Q: What surface of the target does the binder cover?

A: The modelled site is a largely hydrophobic patch on the bacterial UPF0235 protein ENN18_04620, formed by two helical stretches and the loops that follow them.

Q: The target sequence is: MFLQPSTDGVLLRVYVQPKASREGIAGYHGDALKIRLKAPPVEGEANAACIRFLASLFGLPQTNLSIKTGHKSRLKLIEMEGVSIEEIRKVIVAQPALSS

The starting binder, a nanobody, is: QVQLQESGGGSVQAGGSLKLSCAASGRTDDINLMGWFRQAPGQDREFVATINIYLAARYADSVKGRFTISRDNAKNTGYLQMNSLKPEDTAVYYCAATSGPFSDRSEDYDYWGQGTQVTVSS

In silico complex, binder last:
Amino acid sequence: MFLQPSTDGVLLRVYVQPKASREGIAGYHGDALKIRLKAPPVEGEANAACIRFLASLFGLPQTNLSIKTGHKSRLKLIEMEGVSIEEIRKVIVAQPALSS
Amino acid sequence: QVQLQESGGGSVQAGGSLKLSCAASGRTDDINLMGWFRQAPGQDREFVATINIYLAARYADSVKGRFTISRDNAKNTGYLQMNSLKPEDTAVYYCAATSGPFSDRSEDYDYWGQGTQVTVSS
């Protein structure tokens, strides 16, 4: 399950595909939400791009998001504060790439 | 550039409902946020709600649970469903839009409508 509640917010599991020509949601990768990022597969750049993209997607300040695990991995666990799991789910199900 | 036109204002009794609309025209391709602000006489403009192009929505605490913001990206139109209205909701309601990131501050919105009056009587 790519969405879980946490003590301080919501946990989101993502699979990051770097060096993409377009940024966006690209379906699922196992139990993770697959996202494409333009950033190269360099830890700091990919991590920053992941946070920027997710903040824009969910309408949150970047400071509300942090990487809990996976700083050096494509598979990342993101913590998001100041938002409910239902708010996140509503945005995700509205995306065309996930039409299900 | 971008023109915004509000509609749907009017007078209702407390407990009633109204639905506001905001039609955007012109160069609408880059609009990220469509939001609503309101201003009562003698007061500063107050944030009500905003919704981004991905349909993520945020609300002022004073309207949570009573108001629902939505948008139809194909029609470049935003909506504010206002339920359980109270006399303190009486104000001129303004639609606003920007290409910028999320903000609940009026100075961060580039385009503004002319406003529509909402009056809630006790």
């Amino acid at each position: 399950m790519f969405l879980q509640p946490s003590t301080d917010g919501v946990l989101l599991r993502v699979y990051v595909q770097p060096k993409a020509s377009r940024e966006g949601i690209a379906g699922y990768h196992g139990d993770a939400l697959k996202i494409r990022l333009k950033a190269p597969p360099v830890e700091g750049e990919a991590n920053a791009a992941c946070i920027r993209f997710l903040a824009s997607l969910f309408g949150l300040p970047q400071t509300n998001l942090s990487i809990k695990t996976g700083h050096k991995s494509r598979l990342k666990l993101i913590e998001m504060e100041g938002v409910s799991i239902e708010e996140i789910r509503k945005v995700i199900v509205a995306q065309p790439a996930l039409s299900s | 550039q971008v023109q915004l036109q509000e509609s749907g204002g009017g007078s209702v009794q407390a407990g009633g409902s109204l639905k506001l609309s905001c039609a955007a025209s012109g160069r609408t391709d880059d609009i990220n946020l469509m939001g609503w602000f309101r201003q009562a006489p003698g007061q500063d403009r107050e944030f009500v709600a905003t919704i981004n192009i991905y349909l993520a929505a945020r609300y002022a605490d004073s309207v949570k649970g009573r108001f629902t913001i939505s948008r139809d990206n194909a029609k470049n139109t935003g909506y504010l469903q206002m339920n359980s209205l109270k006399p303190e909701d009486t104000a001129v309601y303004y639609c606003a839009a920007t290409s910028g990131p999320f903000s609940d501050r009026s100075e961060d919105y580039d385009y503004w409508g002319q406003g529509t009056q909402v009056t809630v009587s006790s």

How should I read the results?

A: All structures and binding effects here are computed predictions, not laboratory measurements. Numbering runs sequentially along each chain and follows no antibody scheme. Each candidate is made from the best design so far and compared with it.

Q: What happens with p.Asn52Ile and p.Ala56Met, in the binder's CDR2?

A: The starting design has no reliable placement on the target, so neither original residue has assignable contacts. The pair is predicted to be deleterious. Placement stays uncertain, leaving no structural explanation.

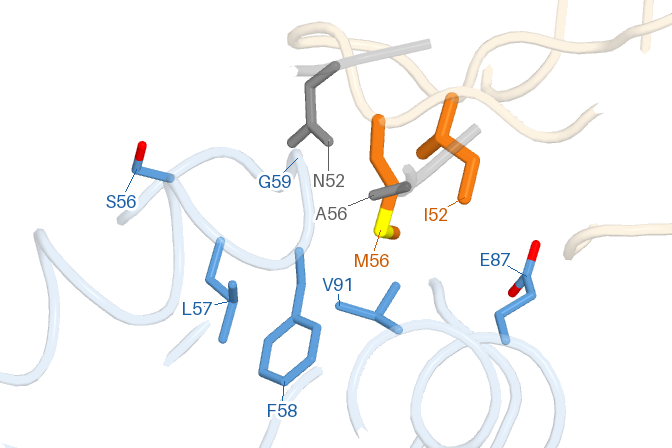
The p.Asn52Ile and p.Ala56Met sites near target Ser56, Leu57 and Phe58, with old side chains gray, new ones orange and target residues blue. Each close-up shows one of several predicted models, with close polar atoms joined by dashes; the discussion ignores those that don't recur across predictions.

Q: And p.Ala56Pro with p.Arg58Gly?

A: Again, these CDR2 residues have no known partners. The candidate scores below the start and also lacks a dependable binding mode. Proline restricts a backbone and glycine loosens it, but no contacts show whether either effect matters.

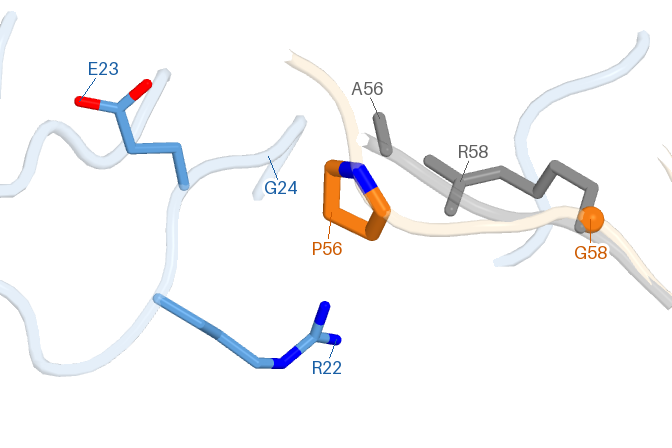
The p.Ala56Pro and p.Arg58Gly sites near target Arg22, Glu23 and Gly24, with the old binder laid onto the new pose.

Q: What about p.Tyr54Leu in CDR2 with p.Phe102Ser in CDR3?

A: Neither aromatic residue has a defined contact in the starting design. Replacing both is computed to be unfavorable, and the complex remains too uncertain to say why.

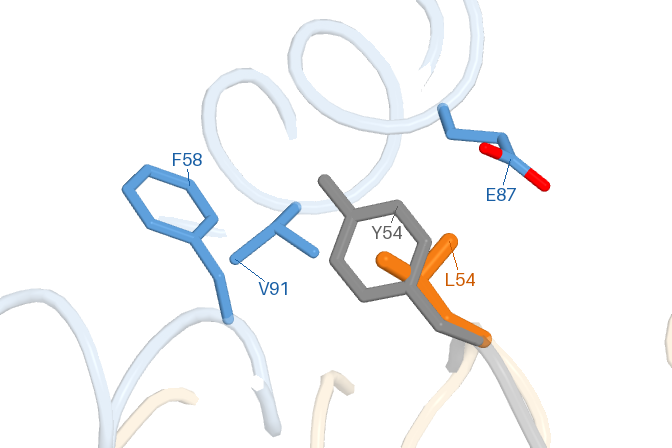
The p.Tyr54Leu site near target Phe58, Glu87 and Val91, with the old binder laid onto the new pose.

Q: How does p.Asn52Ile fare alone?

A: It exchanges a polar amide, with no assigned partner, for a branched hydrocarbon. Predicted binding is weaker, so the start remains the best design so far. Placement is still unresolved, but this substitution evidently carries a cost of its own.

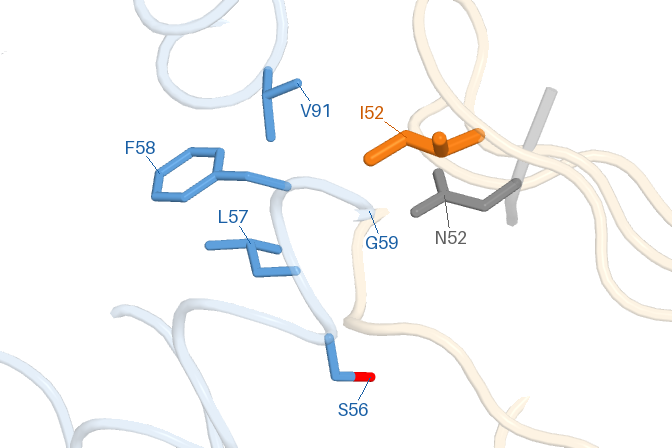
The p.Asn52Ile site with target Ser56 to Gly59 and Val91.

Q: What do p.Ile53Arg and p.Leu55Phe do together?

A: They replace two aliphatic CDR2 residues whose contacts are unknown. The combination is predicted to be beneficial, and both are carried forward. Binder Phe55 rests against target Ala94, while Arg53 finds no lasting partner. A broad ring may cover alanine's small hydrophobic surface well, and arginine may suit an exposed position, but their contributions cannot be separated.

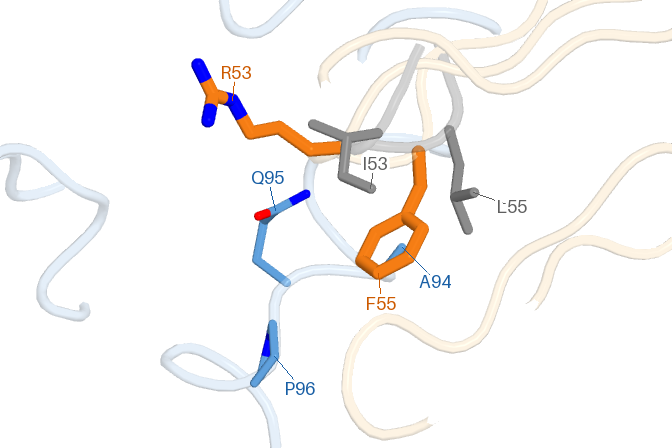
The p.Ile53Arg and p.Leu55Phe sites with target Ala94, Gln95 and Pro96.

Q: On that background, what does p.Asn52Lys do?

A: Binder Asn52 now hydrogen-bonds to the backbone of target Ser56. With lysine, predicted binding is far weaker, and the nanobody loses its defined placement. A short amide probably fits against that backbone in a way that a long, charged side chain cannot.

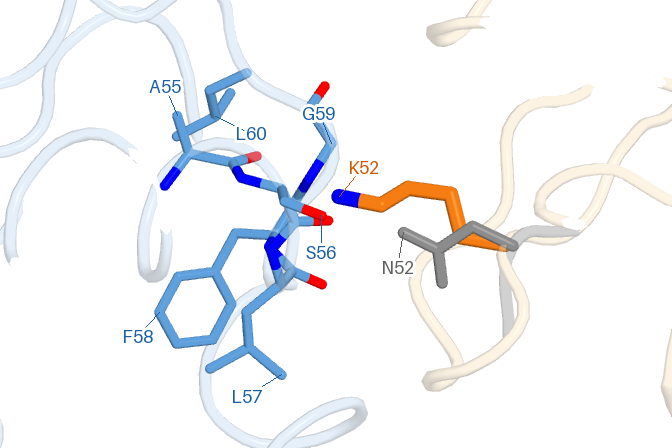
The p.Asn52Lys variant laid onto the earlier pose, beside target Ala55 to Leu60.

Q: What about p.Phe102Thr?

A: Binder Phe102, in CDR3, lies against target Gly59. This substitution is computed to be strongly favorable and joins the best design so far. Thr102 touches the same glycine, so the contacts alone do not explain the gain. Glycine leaves the backbone exposed, and a compact, partly polar neighbor may suit it better than a bulky ring.

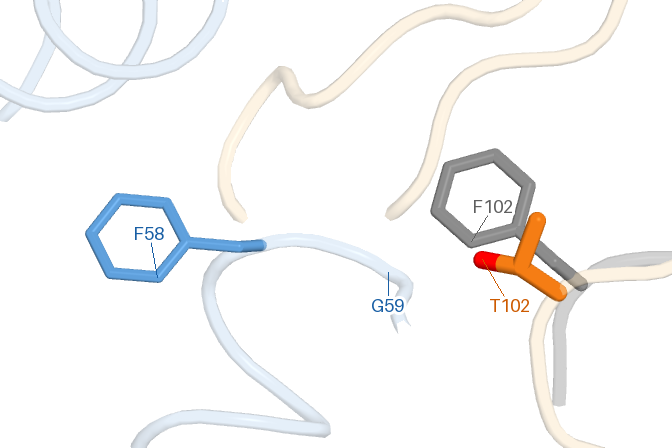
The p.Phe102Thr site with target Phe58 and Gly59.

Q: Suppose p.Tyr54His is combined with p.Thr102Leu?

A: Binder Tyr54 lies over target Ser56 and Leu57, and its backbone hydrogen-bonds to target Gln95. Binder Thr102 meets target Gly59. This candidate scores far below the best design so far and cannot be placed reliably. Histidine may cover less surface, or leucine may crowd the glycine, but neither effect is isolated.

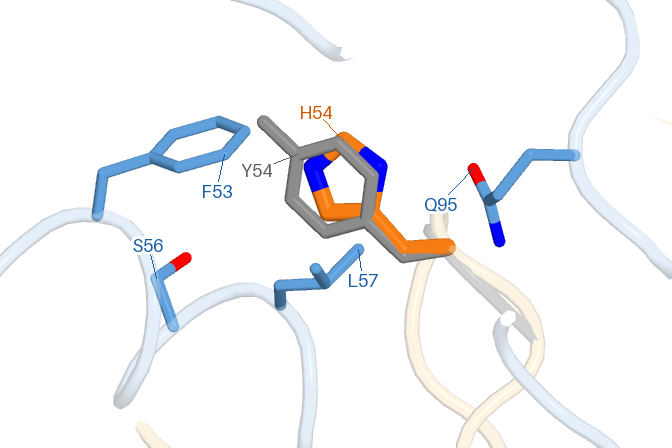
The p.Tyr54His site laid onto the earlier pose, with target Phe53, Ser56, Leu57 and Gln95.

Q: And restoring two starting residues, with p.Phe55Leu and p.Thr102Phe?

A: Binder Phe55 contacts target Ala94, and binder Thr102 contacts target Gly59. Reverting them is predicted to be highly deleterious. The restored residues keep those same partners, which suggests that fit matters beyond mere contact. The earlier comparison at position 102 could account for this loss, so the value of Phe55 remains unsettled.

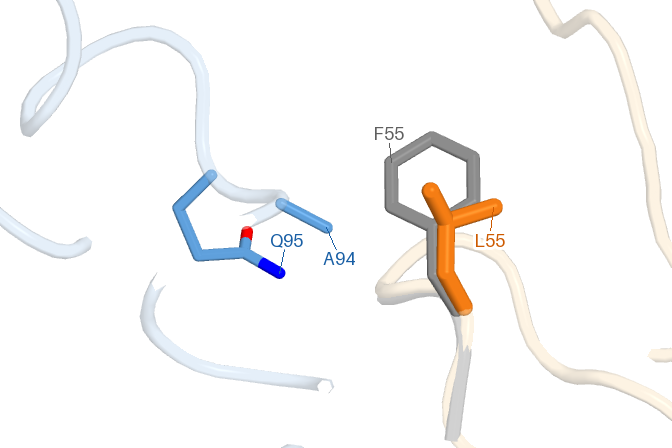
The p.Phe55Leu site with target Ala94 and Gln95.

Q: What happens in CDR1 with p.Asn32Tyr?

A: Binder Asn32 has no persistent contact with the target. Predicted binding is much stronger with tyrosine, which is kept. Tyr32 both presses against target Ser56 and hydrogen-bonds to its backbone. The likely advantage is reach: the ring can span a gap that asparagine cannot, carrying a hydroxyl at its tip.

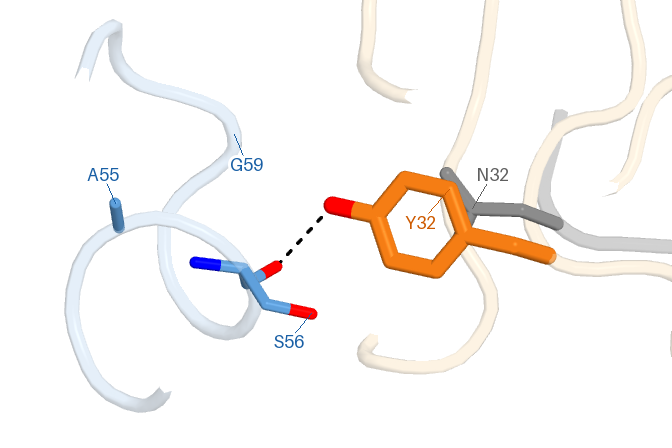
The p.Asn32Tyr site with target Ala55, Ser56 and Gly59.

Q: How about p.Tyr54Ser with p.Ala56Leu?

A: Binder Tyr54 now covers target Ser56, Leu57 and Gln95 and retains its backbone bond to Gln95. Binder Ala56 sits against target Phe58. The pair is computed to be very unfavorable, and no trustworthy arrangement emerges. Serine may leave a gap where the ring sits, while leucine may overfill alanine's space.

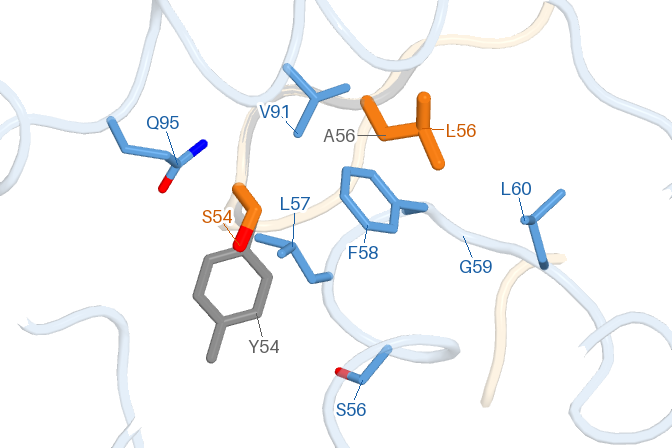
The p.Tyr54Ser and p.Ala56Leu variant laid onto the earlier pose, with target Ser56, Leu57, Phe58 and Gln95.

Q: What does p.Ala56Arg do by itself?

A: It replaces the small binder residue touching target Phe58. The candidate scores far below the best design so far, and its position on the target becomes uncertain. Space here may be tight. The methionine, proline and leucine candidates fit that reading, although each includes a second substitution.

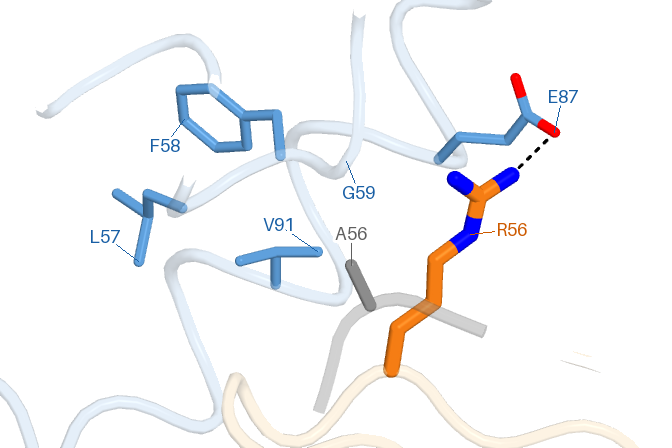
The p.Ala56Arg site with target Leu57, Phe58, Gly59, Glu87 and Val91.

Q: What about p.Arg58Lys together with p.Thr102Val?

A: Both binder residues meet target Gly59: Arg58 hydrogen-bonds to its backbone, and Thr102 rests against it. Predicted binding is much weaker, with no well-defined complex. Lysine keeps the charge but lacks arginine's flat array of hydrogen-bond donors, while valine keeps threonine's shape but lacks its hydroxyl. Either difference could matter beside exposed backbone.

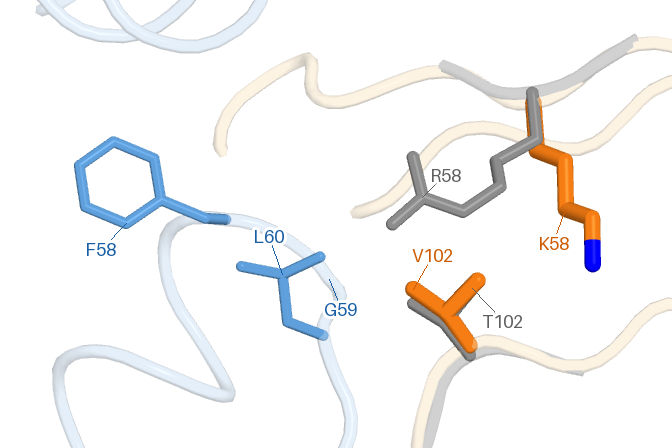
The p.Arg58Lys and p.Thr102Val variant laid onto the earlier pose, with target Phe58, Gly59 and Leu60.

Q: And p.Tyr32Pro with p.Tyr54Asp?

A: Both binder tyrosines touch target Ser56. Tyr32 also bonds to its backbone, and Tyr54 reaches target Leu57 and Gln95. Replacing them is predicted to be strongly deleterious, and the binding mode becomes unclear. Losing both rings probably strips away much of the packing, and proline's rigidity or aspartate's charge may add to the cost.

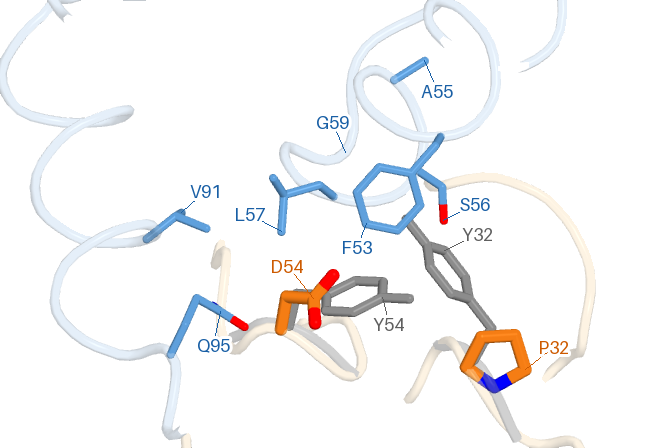
The p.Tyr32Pro and p.Tyr54Asp variant laid onto the earlier pose, with target Ser56, Leu57 and Gln95.

Q: How does p.Tyr32Leu compare?

A: Binder Tyr32 supplies packing and a hydrogen bond at target Ser56. Leucine is computed to be highly unfavorable. It only grazes that serine and makes no hydrogen bond to it, suggesting that hydrophobic character alone is not enough.

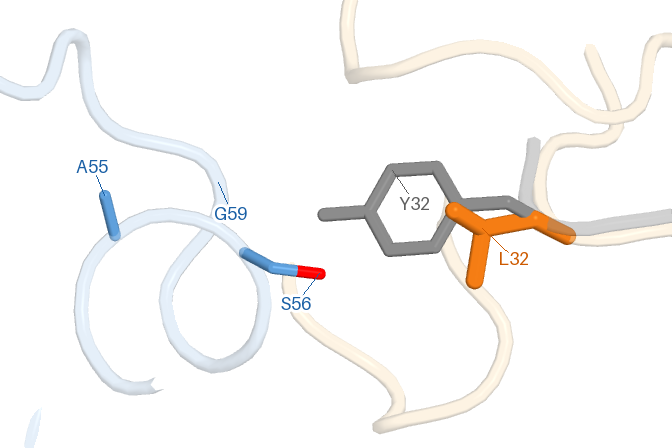
The p.Tyr32Leu site with target Ala55, Ser56 and Gly59.

Q: And p.Tyr32Ile?

A: The starting point is the same tyrosine, bonded to and lying against target Ser56. This candidate scores far below the best design so far. Ile32 holds no stable target contact, and binder Tyr54 also loses its packing against that serine. Tyr32 may therefore help seat CDR2 as well as making its own contacts.

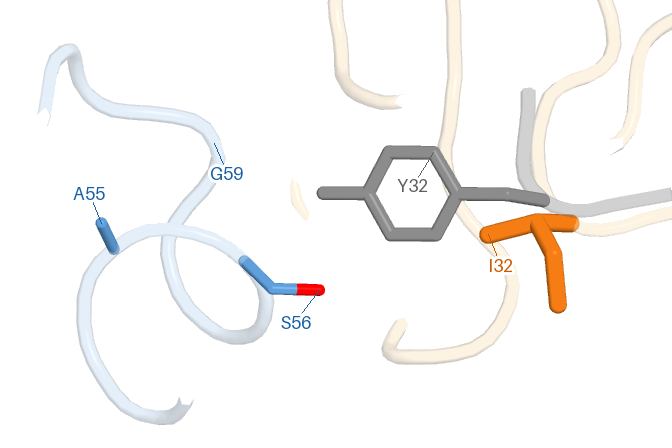
The p.Tyr32Ile site with target Ala55, Ser56 and Gly59.

Q: What happens with p.Asn52Ser and p.Tyr54His?

A: In this background, binder Asn52 hydrogen-bonds to the backbone of target Ser56 and Leu57, while binder Tyr54 touches both and engages target Gln95. Predicted binding is far weaker, and the nanobody has no dependable placement. Serine may be too short to reproduce the amide's bonds, or histidine may be a poor stand-in for the larger ring.

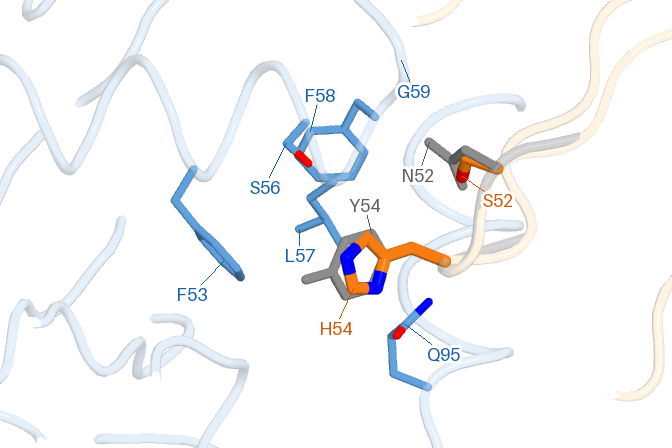
The p.Asn52Ser and p.Tyr54His variant laid onto the earlier pose, with target Ser56, Leu57 and Gln95.

Q: Which design is best overall?

A: It is the one carrying p.Asn32Tyr, p.Ile53Arg, p.Leu55Phe and p.Phe102Thr. It scores far above the start, and its interface is predicted with confidence.

Its sequence is: QVQLQESGGGSVQAGGSLKLSCAASGRTDDIYLMGWFRQAPGQDREFVATINRYFAARYADSVKGRFTISRDNAKNTGYLQMNSLKPEDTAVYYCAATSGPTSDRSEDYDYWGQGTQVTVSS

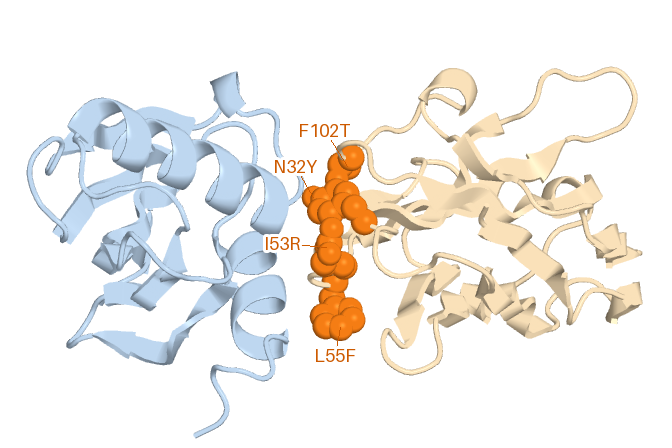
The whole final complex, with the target pale blue, the binder pale orange and the side chains that differ from the start as orange spheres.

Q: What does this target want from a binder?

A: The predictions favor polar groups that meet the target's backbone from Ser56 to Gly59, where a helix gives way to a loop, with close packing around them. Single substitutions give the clearest evidence. Binder position 32 favors tyrosine, with its long reach and hydroxyl, over asparagine, leucine or isoleucine. Position 52 favors asparagine's short amide, position 56 a small alanine against target Phe58, and position 102 threonine over phenylalanine beside target Gly59.

Binder Tyr54 across target Ser56, Leu57 and Gln95, binder Phe55 on target Ala94, and binder Arg58 at the backbone of target Gly59 complete the modelled interface. Their individual importance is less certain, because they change only in pairs. The predictions argue against aliphatic replacements for the hydrogen-bonding side chains, against long or bulky residues at binder positions 52, 56 and 102, and against assuming that a similar-looking side chain will do the same job.